# Designing a helical minibinder against a hemerythrin-like domain

How do you grip a protein surface that is crowded with charges? On this target, a hemerythrin-like domain-containing protein from Gammaproteobacteria, the site is mostly helical, with a few hydrophobic side chains among many acidic and several basic ones. Water already solvates those charges well, so a binder has to compensate for any that it covers.

Target sequence: MNAIDFLIREHERVKQRFLDISDESHREETRKKMFNELCMELIRHEKMEHKVWYPHFKNDDRLDDTVRHLLTEEKHAEQAIRQFDDIKTVAAWERKFNKLMDDVIHHAEEEEQKLFPKVRKLLTEEELEQIGKDMRQFKRQYPKDLH

Starting binder, 73 residues: MTPAERERVELLFQLIQKAGRISRRKPKLSYLKFARKQLAVLEKIAGPDSPIAQKARRIVEEIERLYREAQAQ

Predicted complex (target, then binder):
């Protein structure tokens, strides 16, 4: 599986998990547990992208502005995740959760719409397949108990 | 469509269906926004006039109606 298809599949799993957490039929404690697991996976996904994906494009003048923007969004998402520990009320948690959900899904869609078409023009299928292998290897080496 | 595109379209449709089921229990703006985003991608891949896009659009319209009815109460 090439890197782009792998990332798209990862993004779809994140969307599913966000929707499951947003379903208020779950107990609050269960929603928070699922949310904490998703946050660990979001950090794992972003670390994989920083180590395995974005370095291929960081110094390419044709992609530089797009990659810089996407990296800024990831930094903001990581900061937002850390701020959940400070939240004391259900109402504040819900507001921050909905903001994070919107921002993460928007980020994934921007990557897919703005970065991936440009990358398909610049990299061969063989290169994308090799990066996809490296991505899967990174995820296997990352501690499983963090999901 | 390629096999990968077909798989993606099916996953997007399942996400939209799930948003619809959740909205019937408790409508929220966030479910409508979520479903609209998935529909846009699905329509781009499958075509806006494809049978699956038409089905997905009807679900999003139902989510919107449920939300608007809840706001009117």
């Amino acid at each position: 599986m090439n890197a782009i298809d792998f990332l798209i599949r990862e993004h779809e799993r994140v969307k599913q998990r966000f929707l499951d957490i947003s379903d208020e039929s779950h107990r609050e404690e269960t929603r928070k547990k699922m949310f904490n697991e998703l946050c660990m996976e979001l950090i794992r996904h972003e670390k994989m992208e920083h180590k395995v994906w974005y370095p291929h494009f960081k110094n390419d003048d044709r992609l530089d502005d797009t990659v810089r923007h996407l990296l800024t969004e990831e930094k903001h998402a990581e900061q937002a995740i850390r701020q959940f520990d400070d939240i004391k009320t259900v109402a504040a948690w819900e507001r921050k959760f909905n903001k994070l959900m919107d921002d993460v899904i928007h980020h994934a869609e921007e990557e897919e719409q703005k970065l991936f078409p440009k990358v398909r023009k610049l990299l061969t299928e063989e290169e994308l397949e090799q990066i996809g292998k490296d991505m899967r290897q990174f995820k296997r080496q990352y501690p499983k108990d963090l999901h | 469509m390629t096999p990968a595109e077909r798989e993606r379209v099916e996953l997007l449709f399942q996400l939209i269906q799930k948003a619809g089921r959740i909205s019937r229990r408790k409508p929220k703006l966030s479910y409508l926004k979520f479903a609209r985003k998935q529909l846009a991608v699905l329509e781009k891949i499958a075509g806006p006039d494809s049978p699956i896009a038409q089905k997905a659009r009807r679900i999003v319209e139902e989510i919107e109606r449920l939300y608007r009815e809840a706001q009117a109460q």

Every structure and binding effect here comes from computation, and none is measured. Each trial modifies the running best and is compared with it. Target residues are labelled as such, and all others belong to the binder.

## Trial 1: R25->I, K26->S, K28->S

Together, R25->I, K26->S and K28->S give a design inferior by the score to the start. At the end of helix 1 and in the following loop, R25 forms a salt bridge with target D23, while both lysines pair with target E24.

Without these charges the binder adopts a different pose: I25 lies against target E109, S26 hydrogen-bonds to target E12, and S28 has no lasting partner. The basic cluster probably helps align the binder on the target's acidic loop.

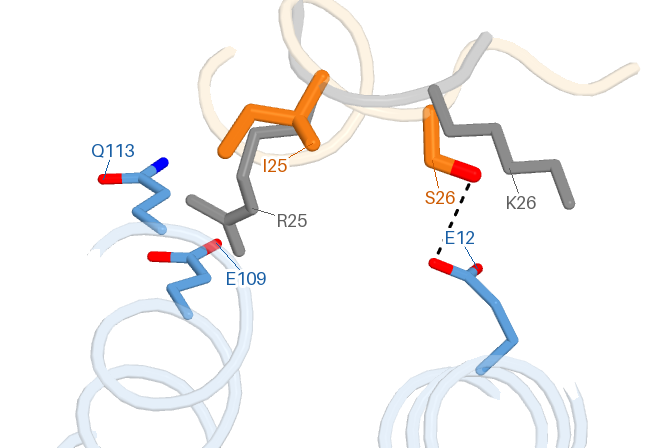
R25->I and K26->S near target E12, E109 and Q113, with the old binder laid onto the new pose; old side chains are gray, new ones orange and target residues blue. Throughout, dashed lines are the polar contacts of just the one model drawn; some don't hold up in repeat predictions, and the text doesn't count them.

## Trial 2: K18->N, S30->D, Y31->F

The combination of K18->N, S30->D and Y31->F is far inferior by the score. In the starting design, K18 rests on target L19 and pairs with target D20, S30 grazes target N98, and Y31 hydrogen-bonds to the backbone of target S22.

The variant has no reliable placement. It removes a positive charge and the tyrosine hydroxyl while bringing a carboxylate toward an acidic surface, and any of these could be responsible.

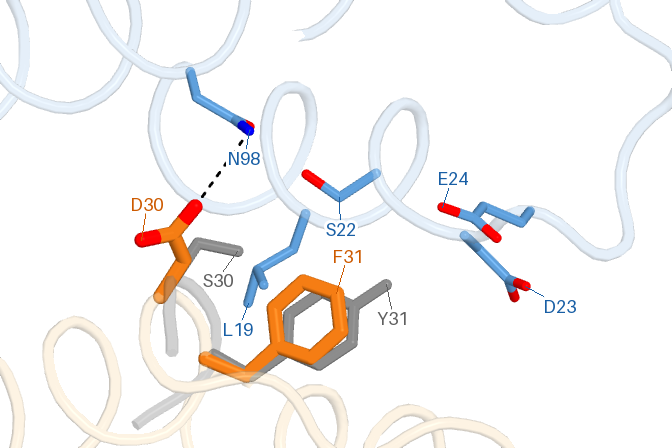
Y31->F and S30->D, shown with target L19, S22, D23, E24 and N98.

## Trial 3: I22->L

I22->L is superior by the score and becomes the running best. Both isomers sit against target L19 and D23 from helix 1, but contacts appear elsewhere: K28 hydrogen-bonds to the backbone of target S22, and K33 pairs with target D102. Leucine branches farther from the backbone and suits helices better, which may let the binder settle more comfortably.

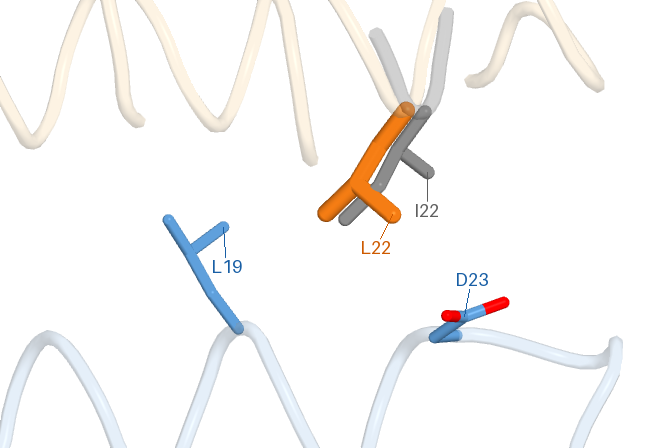
I22->L beside target L19 and D23.

## Trial 4: Y31->L, F34->W

With Y31->L and F34->W in helix 2, the design is inferior by the score. L31 cannot make tyrosine's hydrogen bond to the backbone of target S22. F34 nestles among target K15, L19, M101 and I105, and the larger W34 loses the last of these.

L15 also loses its contact with target K15, although S30 gains a hydrogen bond to target N98. The indole may fit poorly, but the two substitutions are not separated here.

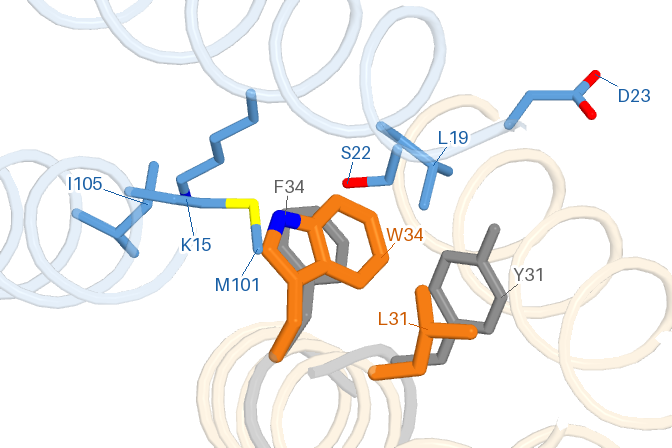
F34->W and Y31->L among target K15, L19, S22, M101 and I105.

## Trial 5: E7->N, R8->E

By the score, E7->N with R8->E is far inferior. Early in helix 1, E7 pairs with target R9, and R8 bridges target E12 and E112. N7 only brushes its old partner, while E8 still touches target I8 but puts a negative charge near target E112. Trading salt bridges for repulsion is the likely cost.

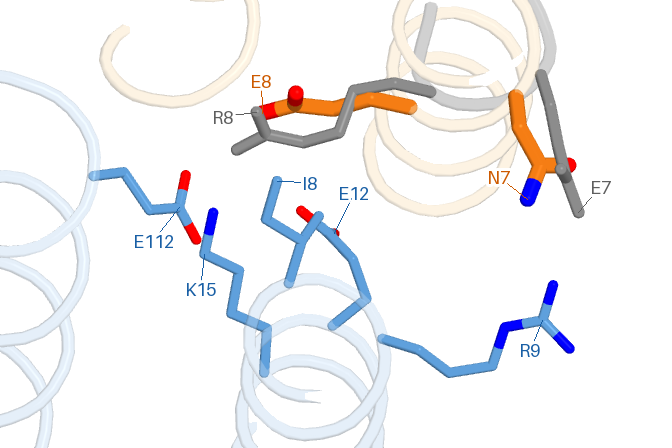
R8->E and E7->N, with target I8, R9, E12, K15 and E112.

## Trial 6: F34->D

F34->D alone is far inferior by the score. The phenyl ring covers the hydrophobic patch of target L19, M101 and I105, and with aspartate there the model finds no dependable pose. A short, charged side chain cannot replace that packing and is costly to bury, which suggests that F34 is an anchor.

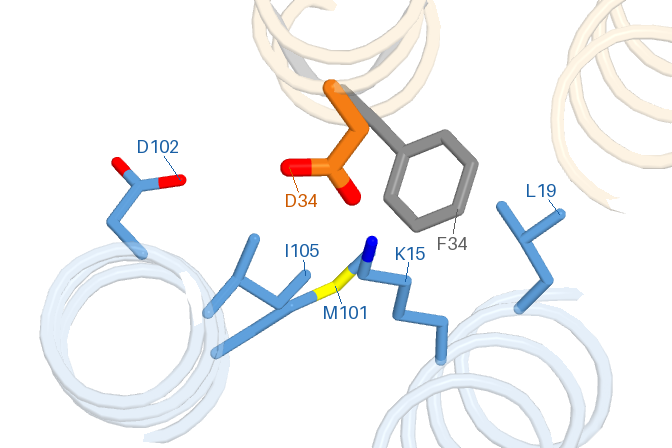
F34->D, with the variant laid onto the earlier design's pose, near target K15, L19, M101, D102 and I105.

## Trial 7: K18->R

K18->R is about level by the score, so the running best keeps lysine. Arginine preserves the contact with target L19 and the salt bridge to target D20. It adds packing against that aspartate, and S30 engages target N98, without a clear benefit. Either long, positive side chain appears to serve.

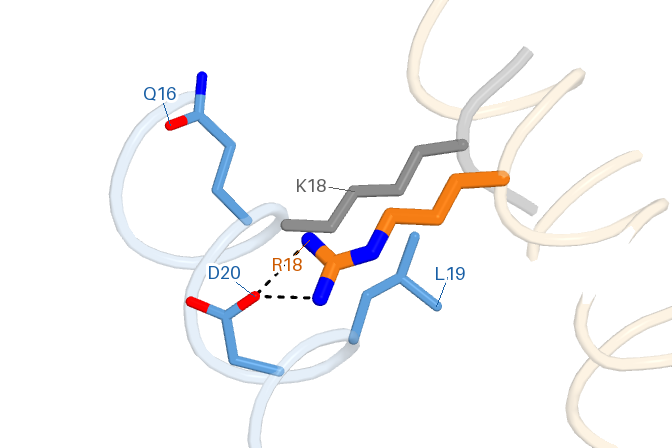
K18->R next to target Q16, L19 and D20.

## Trial 8: L15->K, Q38->N

Pairing L15->K with Q38->N leaves the design far inferior by the score. L15 in helix 1 lies against target K15 and Q16, and Q38 reaches from helix 2 to hydrogen-bond with the same target lysine.

The variant cannot be placed with confidence. The new lysine may be repelled by target K15, and asparagine may be too short to keep the hydrogen bond.

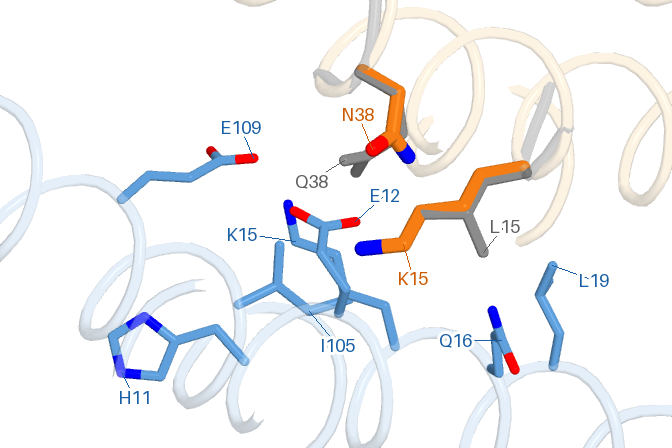
L15->K and Q38->N, with the variant laid onto the earlier design's pose, near target E12, K15, Q16 and E109.

## Trial 9: L15->R, Q38->N, I45->L

The trio L15->R, Q38->N and I45->L is also far inferior by the score. I45 has no persistent target contact, while the other two substitutions again disturb the residues around target K15, and no trustworthy pose emerges. Since this trial and the previous one share Q38->N, neither isolates the effect of a positive charge at position 15.

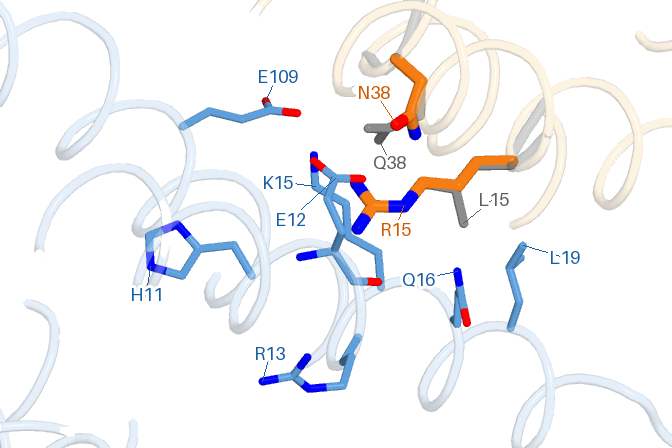
L15->R and Q38->N, with the variant laid onto the earlier design's pose, near target E12, R13, K15 and Q16.

## Trial 10: S30->V, V41->I

S30->V with V41->I is far superior by the score, and both join L22 in the running best. Where serine only skims target N98, V30 packs against target N98 and M101. Farther along helix 2, I41 touches target E109 as valine does.

Y31 gains a further hydrogen bond to target S22 and Q38 gains one to target E109, while K37 loses one to the backbone of target D102. Wider coverage of the hydrophobic patch by V30 is a plausible explanation, though I41 could contribute too.

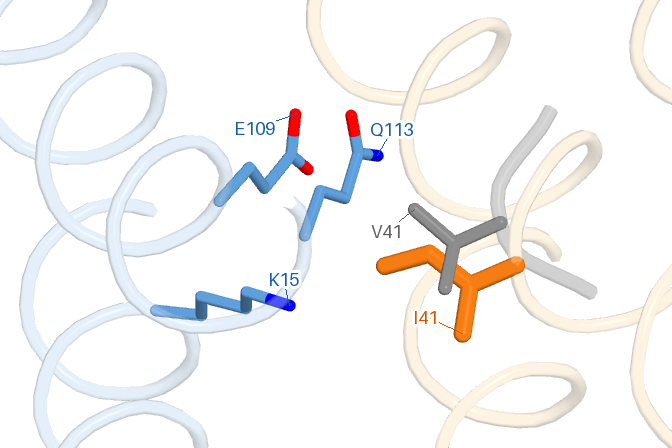
V41->I alongside target K15, E109 and Q113.

## Trial 11: Y31->N, Q38->W, I41->S

Introducing Y31->N, Q38->W and I41->S makes the design far inferior by the score. In the running best, Y31 contacts target L19 and S22, Q38 hydrogen-bonds to target K15 and E109, and I41 leans on that glutamate. The variant's pose is too uncertain to interpret, but shrinking two packing residues and putting an indole in a polar spot could each disrupt this face.

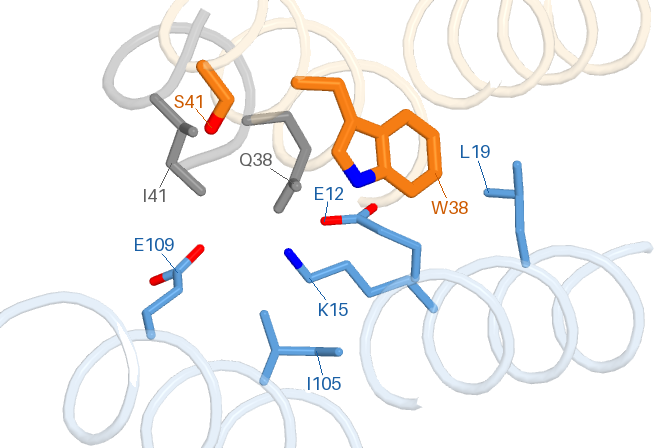
Q38->W and I41->S, shown with target E12, K15, L19, I105 and E109.

## Trial 12: E7->K, L22->M

E7->K plus L22->M proves far inferior by the score. K7 turns the salt bridge with target R9 into a meeting of like charges. M22 keeps leucine's partners and adds target S22, while Y31 loses a hydrogen bond to that serine. Repulsion is a reasonable suspect, but methionine may also disturb the local fit.

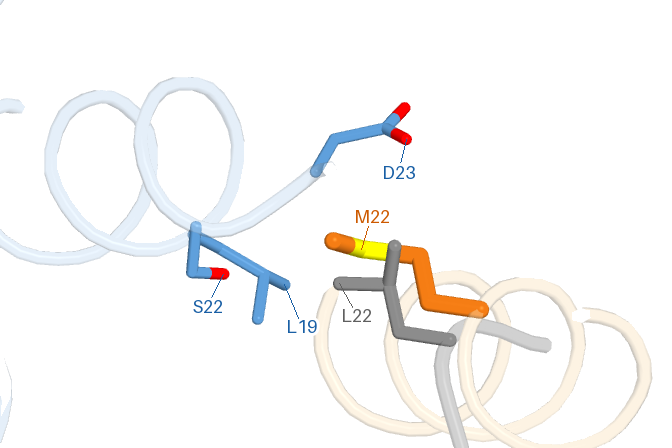
L22->M against target L19, S22 and D23.

## Trial 13: K18->D, V30->S

The variant carrying K18->D and V30->S is far inferior by the score. D18 cannot pair with target D20 and hardly reaches target L19. S30 gives up valine's packing against target N98 and M101, and Y31 loses a hydrogen bond to target S22. The losses in charge pairing and packing may both matter.

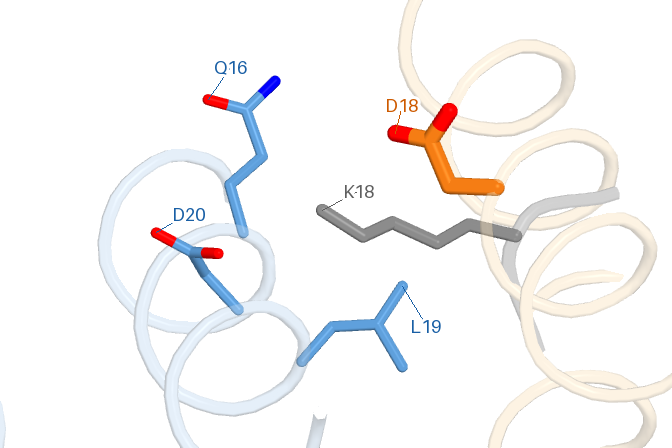
K18->D near target Q16, L19 and D20.

## Trial 14: I41->N

On its own, I41->N is inferior by the score. Asparagine replaces packing against target E109 with hydrogen bonds to target E109 and Q113, and K37 loses its salt bridge to target D102. The new bonds must compete with water, so they probably repay less than is lost.

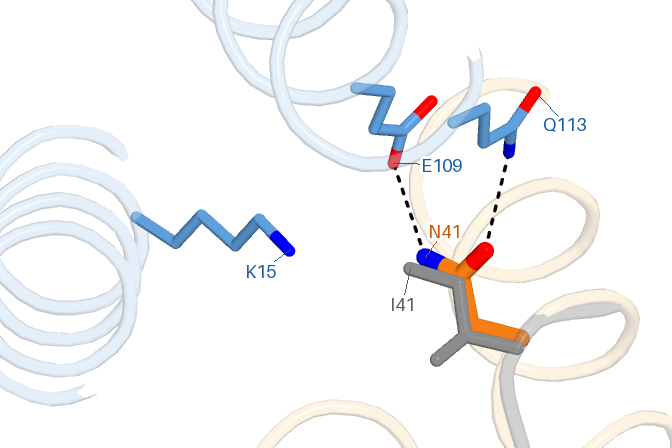
I41->N with target K15, E109 and Q113.

## Trial 15: F34->Y

Adding a hydroxyl through F34->Y gives a design that is inferior by the score. The ring keeps all its packing partners and gains a hydrogen bond to the backbone of target K15, and K37 gains one to the backbone of target D102.

However, Y31 and Q38 lose hydrogen bonds to target S22 and E109, respectively. Accommodating the hydroxyl may carry a desolvation cost or nudge helix 2 out of place.

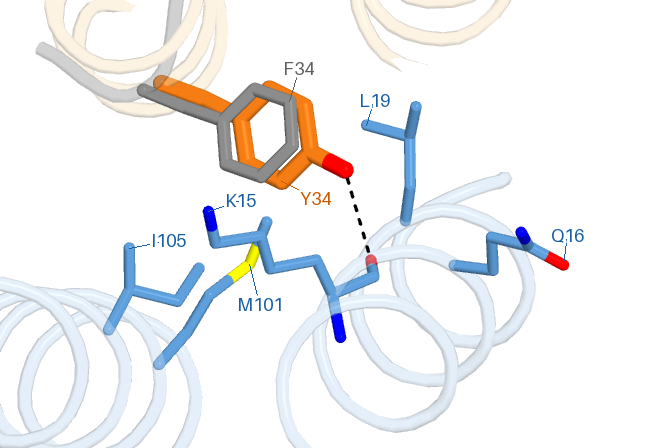
F34->Y amid target K15, Q16, L19, M101 and I105.

## Trial 16: K18->R, Y31->L, L42->I

K18->R, Y31->L and L42->I together are superior by the score, and all three are kept. R18 retains lysine's contacts with target L19 and D20. L31 loses the hydrogen bonds to target S22 and only grazes target L19 and M101, while position 42 has no stable target contact before or after.

Elsewhere, R8, L15 and V30 gain packing against target E12, L19 and D102, respectively, and Q38 loses its bond to target E109. The local contacts do not explain the gain, though a subtle reseating might. No single substitution can take the credit.

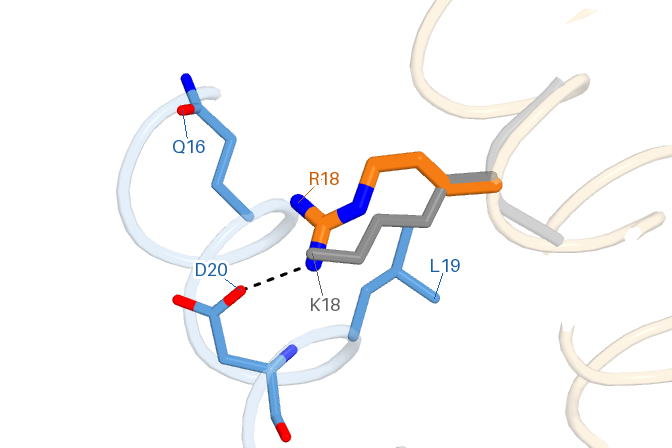
K18->R beside target Q16, L19 and D20.

## The final design

The overall best comes from trial 16 and carries K18->R, I22->L, S30->V, Y31->L, V41->I and L42->I. It is far superior to the start by the score, and its interface is predicted with confidence.

Final sequence: MTPAERERVELLFQLIQRAGRLSRRKPKLVLLKFARKQLAIIEKIAGPDSPIAQKARRIVEEIERLYREAQAQ

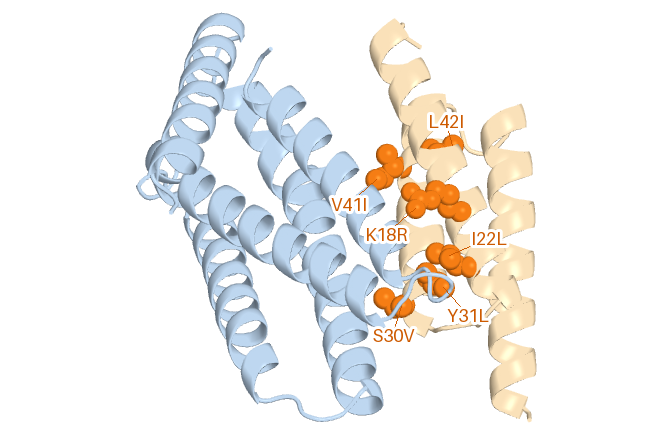
The whole final complex, with the target pale blue, the binder pale orange and side chains that differ from the start as orange spheres.

## What this target wants from a binder

The predictions favor a nonpolar center over target L19, M101 and I105. Phenylalanine at position 34 has the most direct support, since tyrosine and aspartate each fall short alone. Around it, the favored design has leucines at 15 and 22, valine at 30, and glutamine at 38 to hydrogen-bond with target K15. Isoleucine is preferred to asparagine at 41, while the tyrosine at 31 is dispensable in at least one combination.

At the rim, the predictions favor basic side chains facing the target's acids: R8 for target E12 and E112, lysine or arginine at 18 for target D20, K26 and K28 for target E24, and K33 and K37 for target D102. That evidence comes mostly from grouped substitutions, and for the last pair from modelled contacts only.

For better predicted binding, avoid removing or reversing these charges, placing positive residues beside target R9 or K15, and trading nonpolar packing for extra hydrogen bonds.